Fitting a minibinder to a helical surface of a NUDIX hydrolase

This site on a NUDIX hydrolase poses a problem of mixed chemistry. Its helices display small nonpolar side chains alongside aromatic rings and acidic groups. A binder must cover the nonpolar surface closely while compensating any polar group that it deprives of water. The candidate here is a minibinder of 64 residues.

Target sequence: MKPQLILIAGPYRSGTNGNPDRIADNLLRLERAAWAVYQRGHMPMIAEWVSLPLARMAGSVGIGDAVSEAFLYPVAHRMIQQCDSILRIDGESKGADADVNAARELGLPVYYCVDDIPAAAARSCSIE

Starting binder sequence: REELLEFMRNLDPRDYSIEELEEILRATAELIEELYITDPNGEEYAFAVRVNDEIVEEIARRRQ

Predicted complex (target, then binder):
Amino acid sequence: MKPQLILIAGPYRSGTNGNPDRIADNLLRLERAAWAVYQRGHMPMIAEWVSLPLARMAGSVGIGDAVSEAFLYPVAHRMIQQCDSILRIDGESKGADADVNAARELGLPVYYCVDDIPAAAARSCSIE
Amino acid sequence: REELLEFMRNLDPRDYSIEELEEILRATAELIEELYITDPNGEEYAFAVRVNDEIVEEIARRRQ
Repeated sequence: MKPQLILIAGPYRSGTNGNPDRIADNLLRLERAAWAVYQRGHMPMIAEWVSLPLARMAGSVGIGDAVSEAFLYPVAHRMIQQCDSILRIDGESKGADADVNAARELGLPVYYCVDDIPAAAARSCSIE
Repeated sequence: REELLEFMRNLDPRDYSIEELEEILRATAELIEELYITDPNGEEYAFAVRVNDEIVEEIARRRQ
């Protein structure tokens, strides 16, 4: 298949009670899945890779503050509009379930395991 | 929900302290989460995101 932009959806705040270290652990799990997607020749995307730097520019002083929380869902929602598919990793998360629902409304493929994602083909150079 | 939406319609962020704006912002973010789960293509979601942006812009302006 051609290389895709694949959103990685999973727990971010879920199970953390707002603890920054546990949020960082969740982000690491998302990033491990992203690495596996990259190794298959696709472009992984994690909404927090975008939302956190944007929050910092708007005056956020740390993960979990009011400014950083304000970007969480609007960035994910806008990003899904540009993605080709979504990978939902394990873990209970209403936010990740909402990401999957948004992707389904757009008719995007939903994967639950990296192994179900076909490896990317060599790039196409044909232009017509 | 309706009570927060009506408050937001009349909100001028300049009238509030940063602490108050952060409280409002957390409430707005919770509303956005709820709307994202239930009706992300609706006008209430879009409005809430715009109010969210206005609050963030005012906080950023004061912190520069």

Nothing here is measured experimentally; both structures and binding effects are computed predictions.

The starting binder meets the target with its second helix, its third helix and the loop between them. Each round makes one edit to the current lead, meaning the best design so far, and is judged against it.

1. Asn41 to Phe, in the binder's loop, is predicted to be helpful. The asparagine makes a hydrogen bond to target Glu105, whereas the phenyl ring lies against target His77, Gln81, Ala102, Glu105 and Leu106. Binder Pro40 also gains a backbone hydrogen bond to target His77, while binder Glu33 loses a salt bridge to target Arg13. Covering this partly nonpolar patch appears to outweigh the lost polar contacts, and the edited design becomes the current lead.

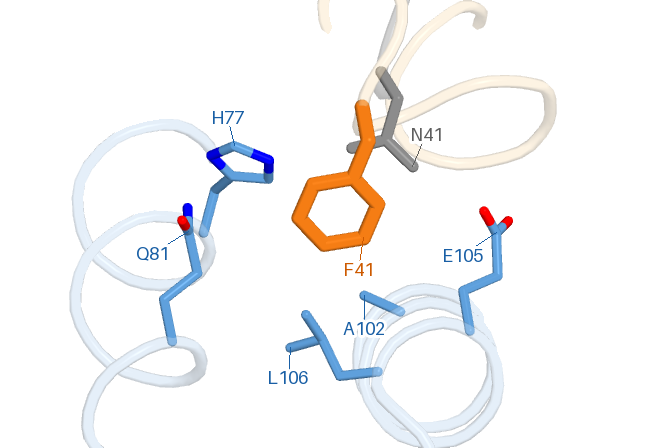
Binder Asn41 to Phe, with the old side chain gray, the new one orange, and target His77, Gln81, Ala102, Glu105 and Leu106 blue. These views use one predicted model apiece and draw its polar contacts as dashes; some don't hold up in repeat predictions, and the text doesn't count them.

2. Tyr36 to His, in the second helix, is predicted to be harmful. Histidine still touches target Tyr73, His77 and Ala98, but gives up contact with target Ala102 and the hydrogen bond to target Asp99. The shorter side chain probably cannot reach the carboxylate as the tyrosine hydroxyl does. Tyr36 stays.

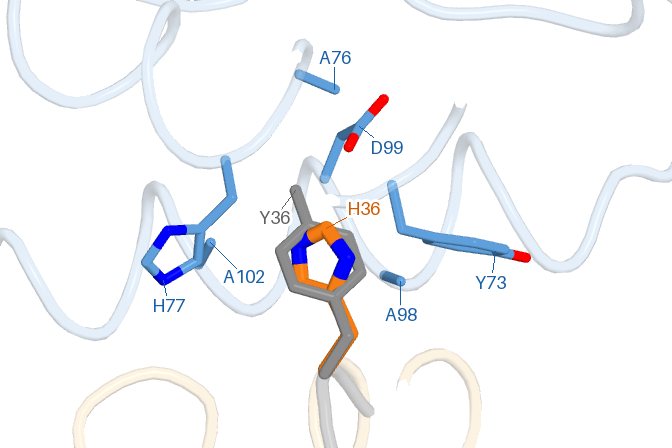
Binder Tyr36 to His, with target Tyr73, His77, Ala98, Asp99 and Ala102.

3. Arg26 to Trp, also in the second helix, is predicted to be harmless, with no clear gain. Both side chains rest on target Asp65 and Ala66. The indole adds contact with target Glu69 but forfeits arginine's hydrogen bond to the backbone of target Gly64. These changes may roughly cancel, and the current lead keeps Arg26.

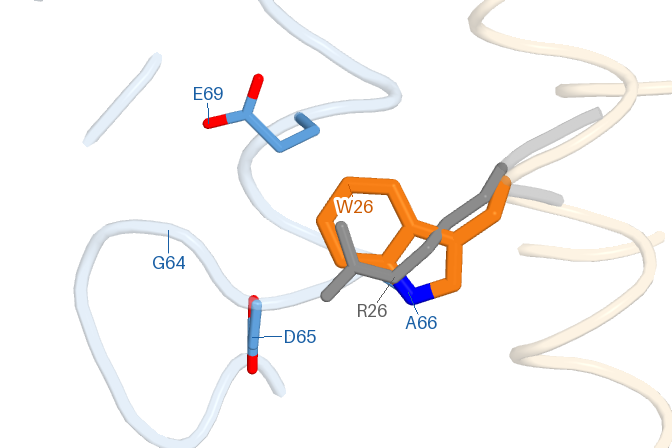
Binder Arg26 to Trp, beside target Gly64, Asp65, Ala66 and Glu69.

4. For Leu25 to Trp, in the second helix, the predicted effect is severely harmful. Leucine covers target Ala66, Val67 and Ala70, and tryptophan loses the first of these. Binder Glu22, Arg26 and Pro40 lose contacts too, suggesting that the bulky ring disturbs how the binder sits. Leu25 is retained.

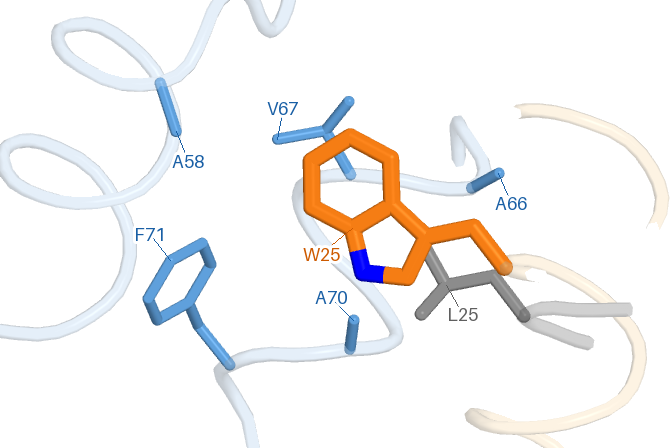
Binder Leu25 to Trp, with target Ala58, Ala66, Val67, Ala70 and Phe71.

5. Ala29 to Ile, a turn farther along that helix, is predicted to be helpful. Alanine only grazes target Glu69, while isoleucine settles against both that residue and target Ala70. The larger nonpolar group plausibly fills unused space, since even a glutamate offers methylene groups for packing. Although binder Ile32 loses contact with target Pro74, Ile29 joins Phe41 in the current lead.

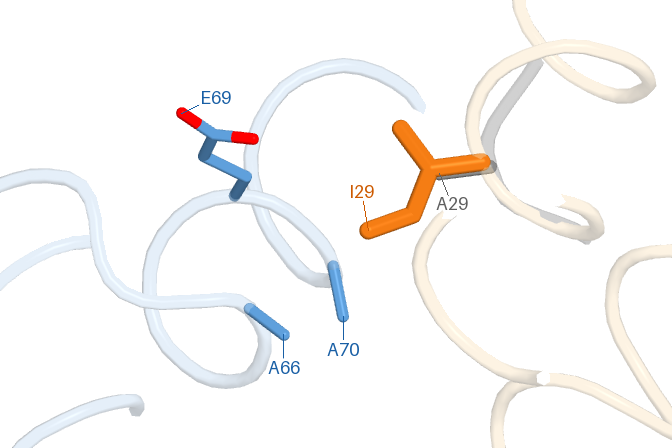
Binder Ala29 to Ile, near target Ala66, Glu69 and Ala70.

6. Ile29 to Met is predicted to be harmful. Methionine keeps the contacts with target Glu69 and Ala70 and adds target Tyr73, so contacts alone do not explain the result. The cost of ordering a more flexible chain is one possibility. Ile29 stays.

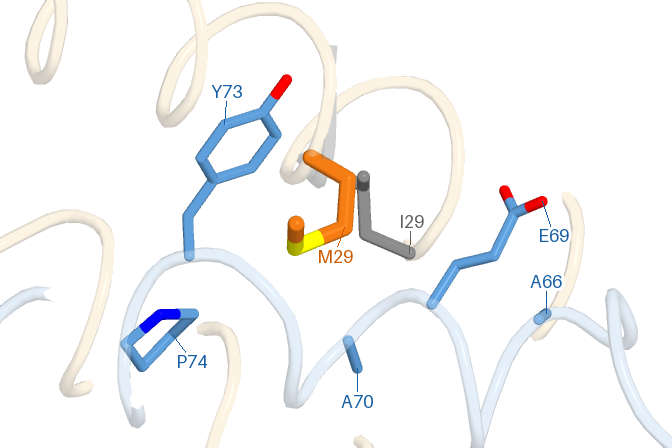
Binder Ile29 to Met, with target Ala66, Glu69, Ala70, Tyr73 and Pro74.

7. Glu33 to Tyr, in the second helix, comes out as harmful in the prediction. Glutamate both leans on target Tyr73 and forms a hydrogen bond with it. The new ring preserves the packing and reaches target Lys94, which apparently does not repay the missing bond. The edit is dropped.

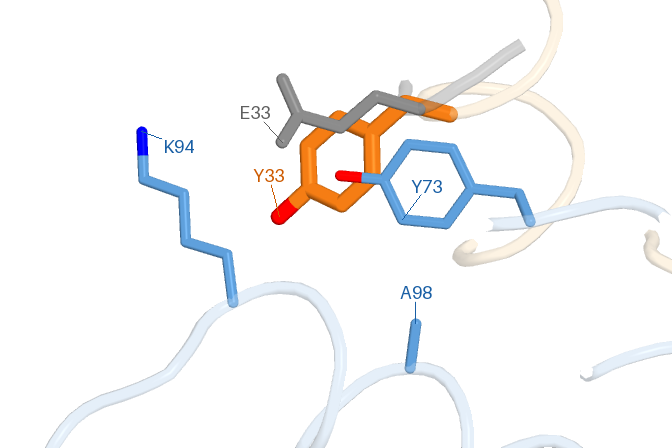
Binder Glu33 to Tyr, with target Tyr73, Lys94 and Ala98.

8. Phe41 to Asn, restoring the original loop residue, is predicted to be harmful. The hydrogen bond to target Glu105 returns, but the ring's broad contact disappears, along with binder Pro40's contacts with target His77 and Glu105. The preference from the first round thus holds with Ile29 present, and Phe41 remains.

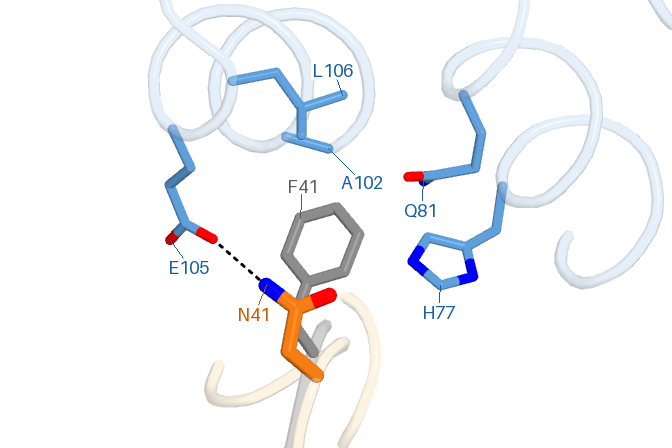
Binder Phe41 to Asn, among target His77, Gln81, Ala102, Glu105 and Leu106.

9. Phe41 to Ser is predicted to be harmful as well. Serine finds no stable contact with the target, and the backbone hydrogen bond between binder Pro40 and target His77 is again lost. Both small polar replacements suggest that the ring, which is kept, helps position the loop as well as covering surface.

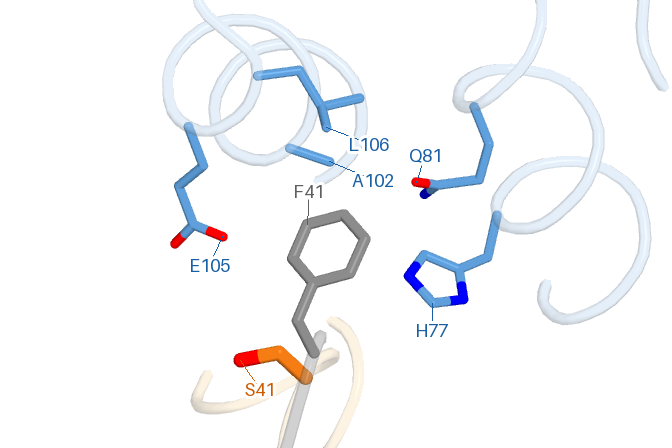
Binder Phe41 to Ser, with target His77, Gln81, Ala102, Glu105 and Leu106.

10. Tyr36 to Lys is predicted to be severely harmful and is discarded. This variant cannot be placed reliably on the target, so its contacts are unknown. A positive charge might seem suited to target Asp99, but a flexible chain is probably a poor substitute for a flat ring that packs while holding its hydroxyl in position.

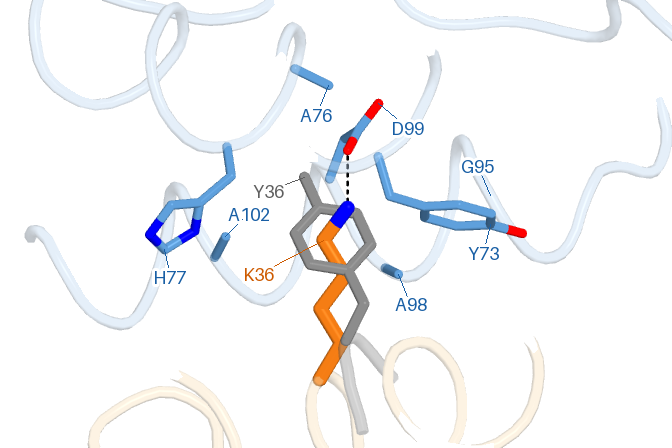
Binder Tyr36 to Lys, with target Tyr73, His77, Ala98 and Asp99.

11. With Glu33 to Ser, the predicted effect is harmful. Serine still touches target Tyr73 but makes no hydrogen bond to it. Polarity alone seems insufficient without glutamate's reach or charge, and Glu33 stays.

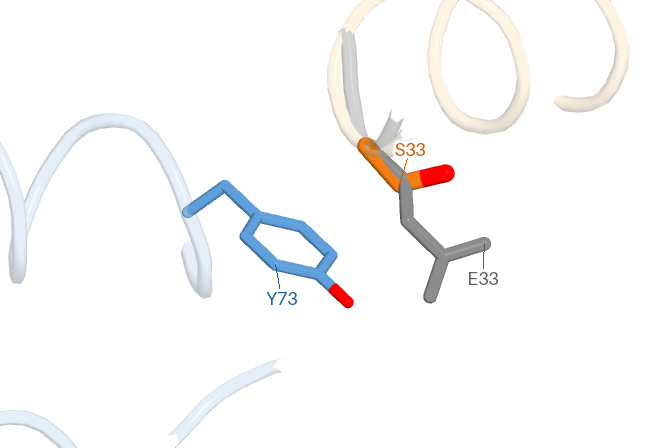
Binder Glu33 to Ser, beside target Tyr73.

12. Ile59 to Val, in the third helix, is predicted to be harmless, leaving the design about level. Isoleucine rests against target Val67, which the shorter valine only brushes. That packing therefore seems to contribute little. With nothing gained, the current lead keeps Ile59.

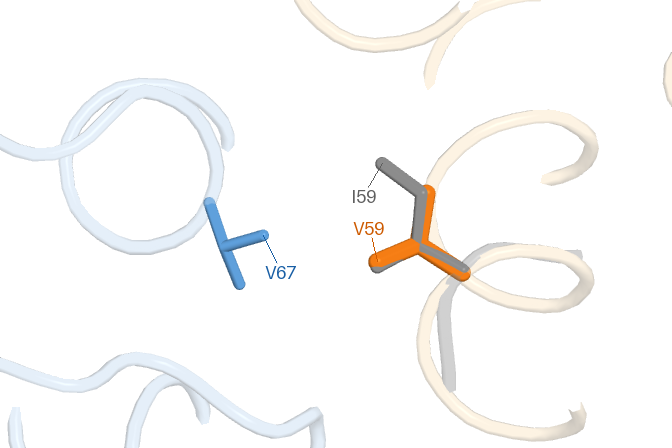
Binder Ile59 to Val, beside target Val67.

13. Leu25 to Val is predicted to be harmful. Valine holds on to target Ala66 but no longer reaches target Val67 or Ala70. Taken with the tryptophan result, this suggests a patch that selects for size and shape as well as nonpolar character. Leu25 remains.

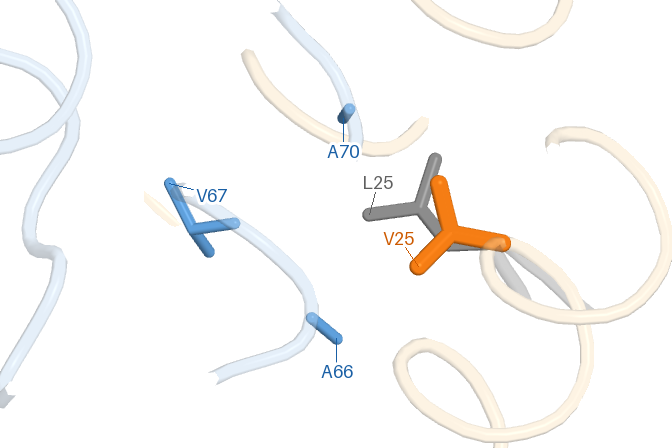
Binder Leu25 to Val, with target Ala66, Val67 and Ala70.

14. Asn52 to Ala, in the third helix, is harmful by prediction. Removing the amide removes a hydrogen bond to the backbone of target Ala70, and alanine makes no lasting contact in its place. Binder Glu22 and Ala60 also lose touch with target Ala66 and Ala58, respectively, so the bond may help align both helices. Asn52 is kept.

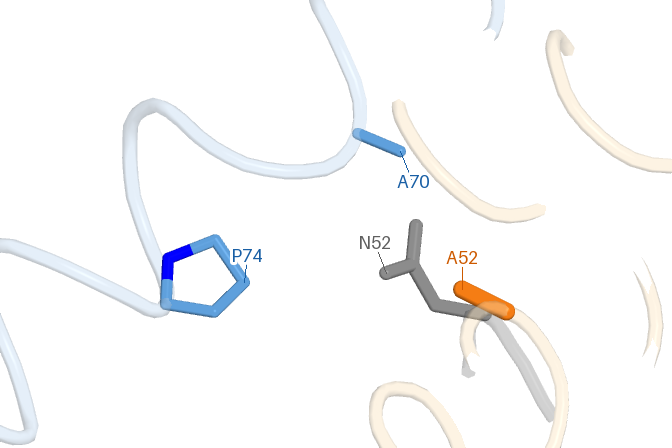
Binder Asn52 to Ala, near target Ala70 and Pro74.

15. Val56 to Pro, in the same helix, is predicted to be severely harmful. Valine sits against target Phe71, whereas proline merely skims target Ala58, and binder Glu22 and Ile59 lose their packing. Proline lacks the backbone NH needed for helical hydrogen bonding, so distortion of the helix probably compounds the local loss. The edit is dropped.

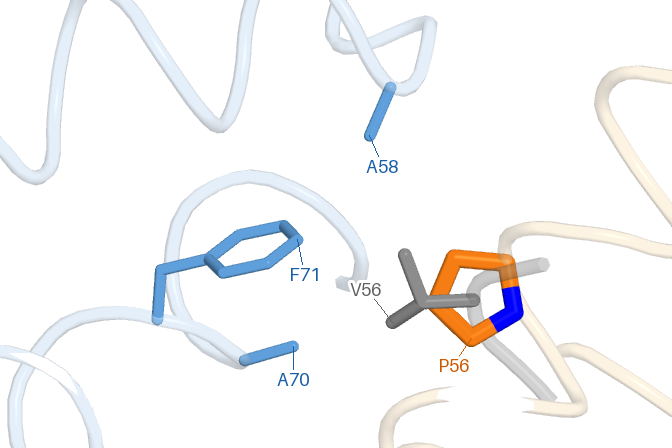
Binder Val56 to Pro, with target Ala58, Ala70 and Phe71.

16. Glu33 to Phe is predicted to be severely harmful. Like tyrosine, phenylalanine touches target Tyr73 and Lys94 without the hydrogen bond to Tyr73. Every replacement tried here loses that bond, which argues for its importance, though the contacts do not explain why phenylalanine fares worst. Glu33 stays.

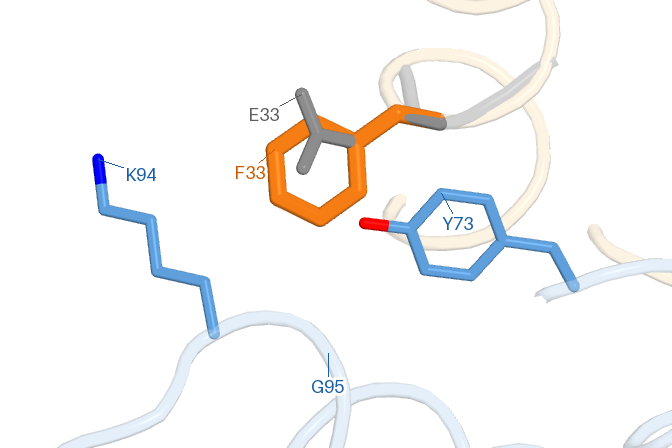
Binder Glu33 to Phe, with target Tyr73, Lys94 and Gly95.

17. For Ile29 to Tyr, the prediction is a harmless edit with no real advantage. The ring keeps contact with target Glu69 and trades target Ala70 for Tyr73, apparently an even exchange. Its tolerance suggests that bulk alone is not methionine's difficulty at this position. The current lead retains Ile29.

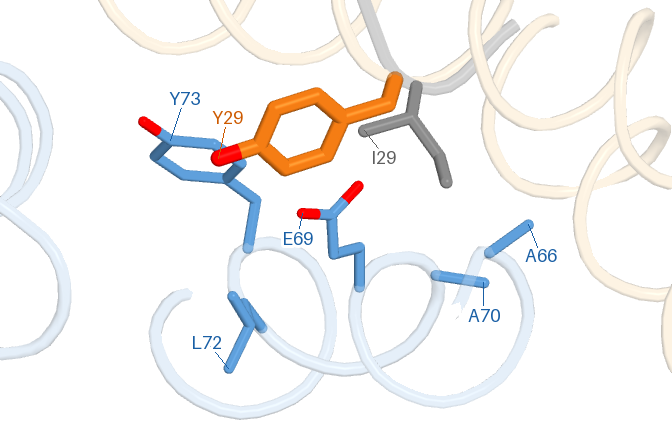
Binder Ile29 to Tyr, with target Ala66, Glu69, Ala70, Leu72 and Tyr73.

18. Tyr36 to Asn is predicted to be harmful. Of tyrosine's partners, only target Ala98 remains, with target Tyr73, His77 and Asp99 all lost. Binder Asn36 and Ile37 gain backbone hydrogen bonds to target Asn101, but these seem unable to replace the ring and its hydroxyl. Tyr36 is kept.

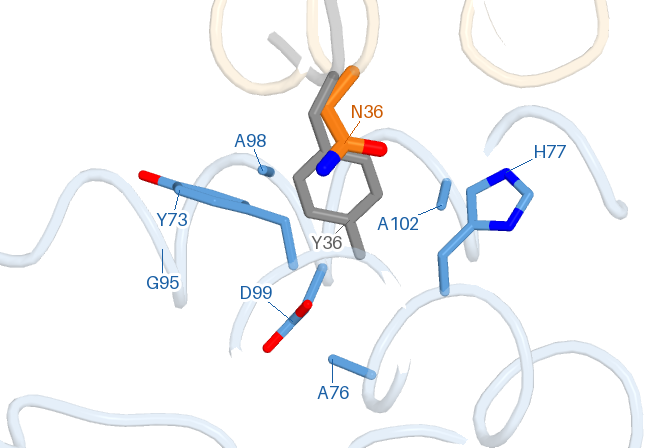
Binder Tyr36 to Asn, with target Tyr73, His77, Ala98 and Asp99.

19. Arg26 to Trp, now made in a binder carrying Ile29, is predicted to be helpful. In this setting arginine touches only target Ala66 and has no hydrogen bond to target Gly64 to give up. The indole spreads across target Asp65, Ala66 and Glu69, so the even trade of round 3 plausibly becomes a net gain. Trp26 enters the current lead.

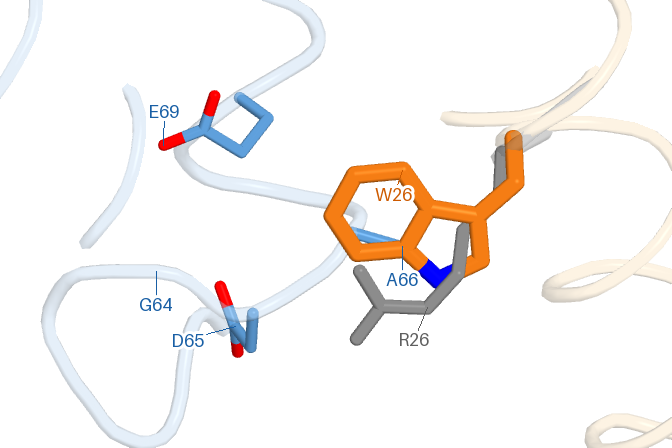
Binder Arg26 to Trp, with target Gly64, Asp65, Ala66 and Glu69.

The best design overall combines Asn41 to Phe, Ala29 to Ile and Arg26 to Trp. It is predicted to be far better than the starting binder, and its interface is modelled with confidence.

Final binder sequence: REELLEFMRNLDPRDYSIEELEEILWATIELIEELYITDPFGEEYAFAVRVNDEIVEEIARRRQ

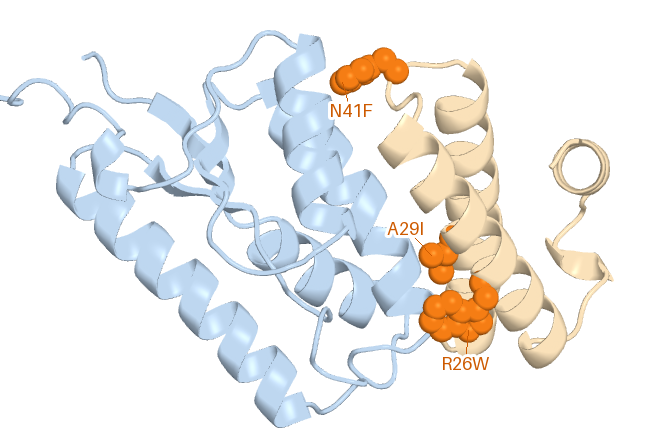
The final complex, with the target pale blue, the binder pale orange, and the edited binder side chains Trp26, Ile29 and Phe41 as orange spheres.

Against this target, the predictions favor close packing around a few well-placed hydrogen bonds. In the binder's loop they favor phenylalanine at position 41, spanning the target surface from His77 to Leu106. Over target Ala66 to Ala70 they favor a medium-sized leucine at binder position 25 and isoleucine at 29, where tyrosine does about as well. Tryptophan at 26 shows an advantage only once Ile29 is present, so a neutral edit can merit another look after a neighbor changes.

The favored polar links run from binder Tyr36 to target Asp99, from binder Glu33 to target Tyr73, and from binder Asn52 to the backbone of target Ala70. Binder position 59 accepts either isoleucine or valine. The predictions disfavor small polar residues at 41, tryptophan or valine at 25, methionine at 29 and proline at 56. They also disfavor giving up those polar links, even when the replacement makes new contacts elsewhere.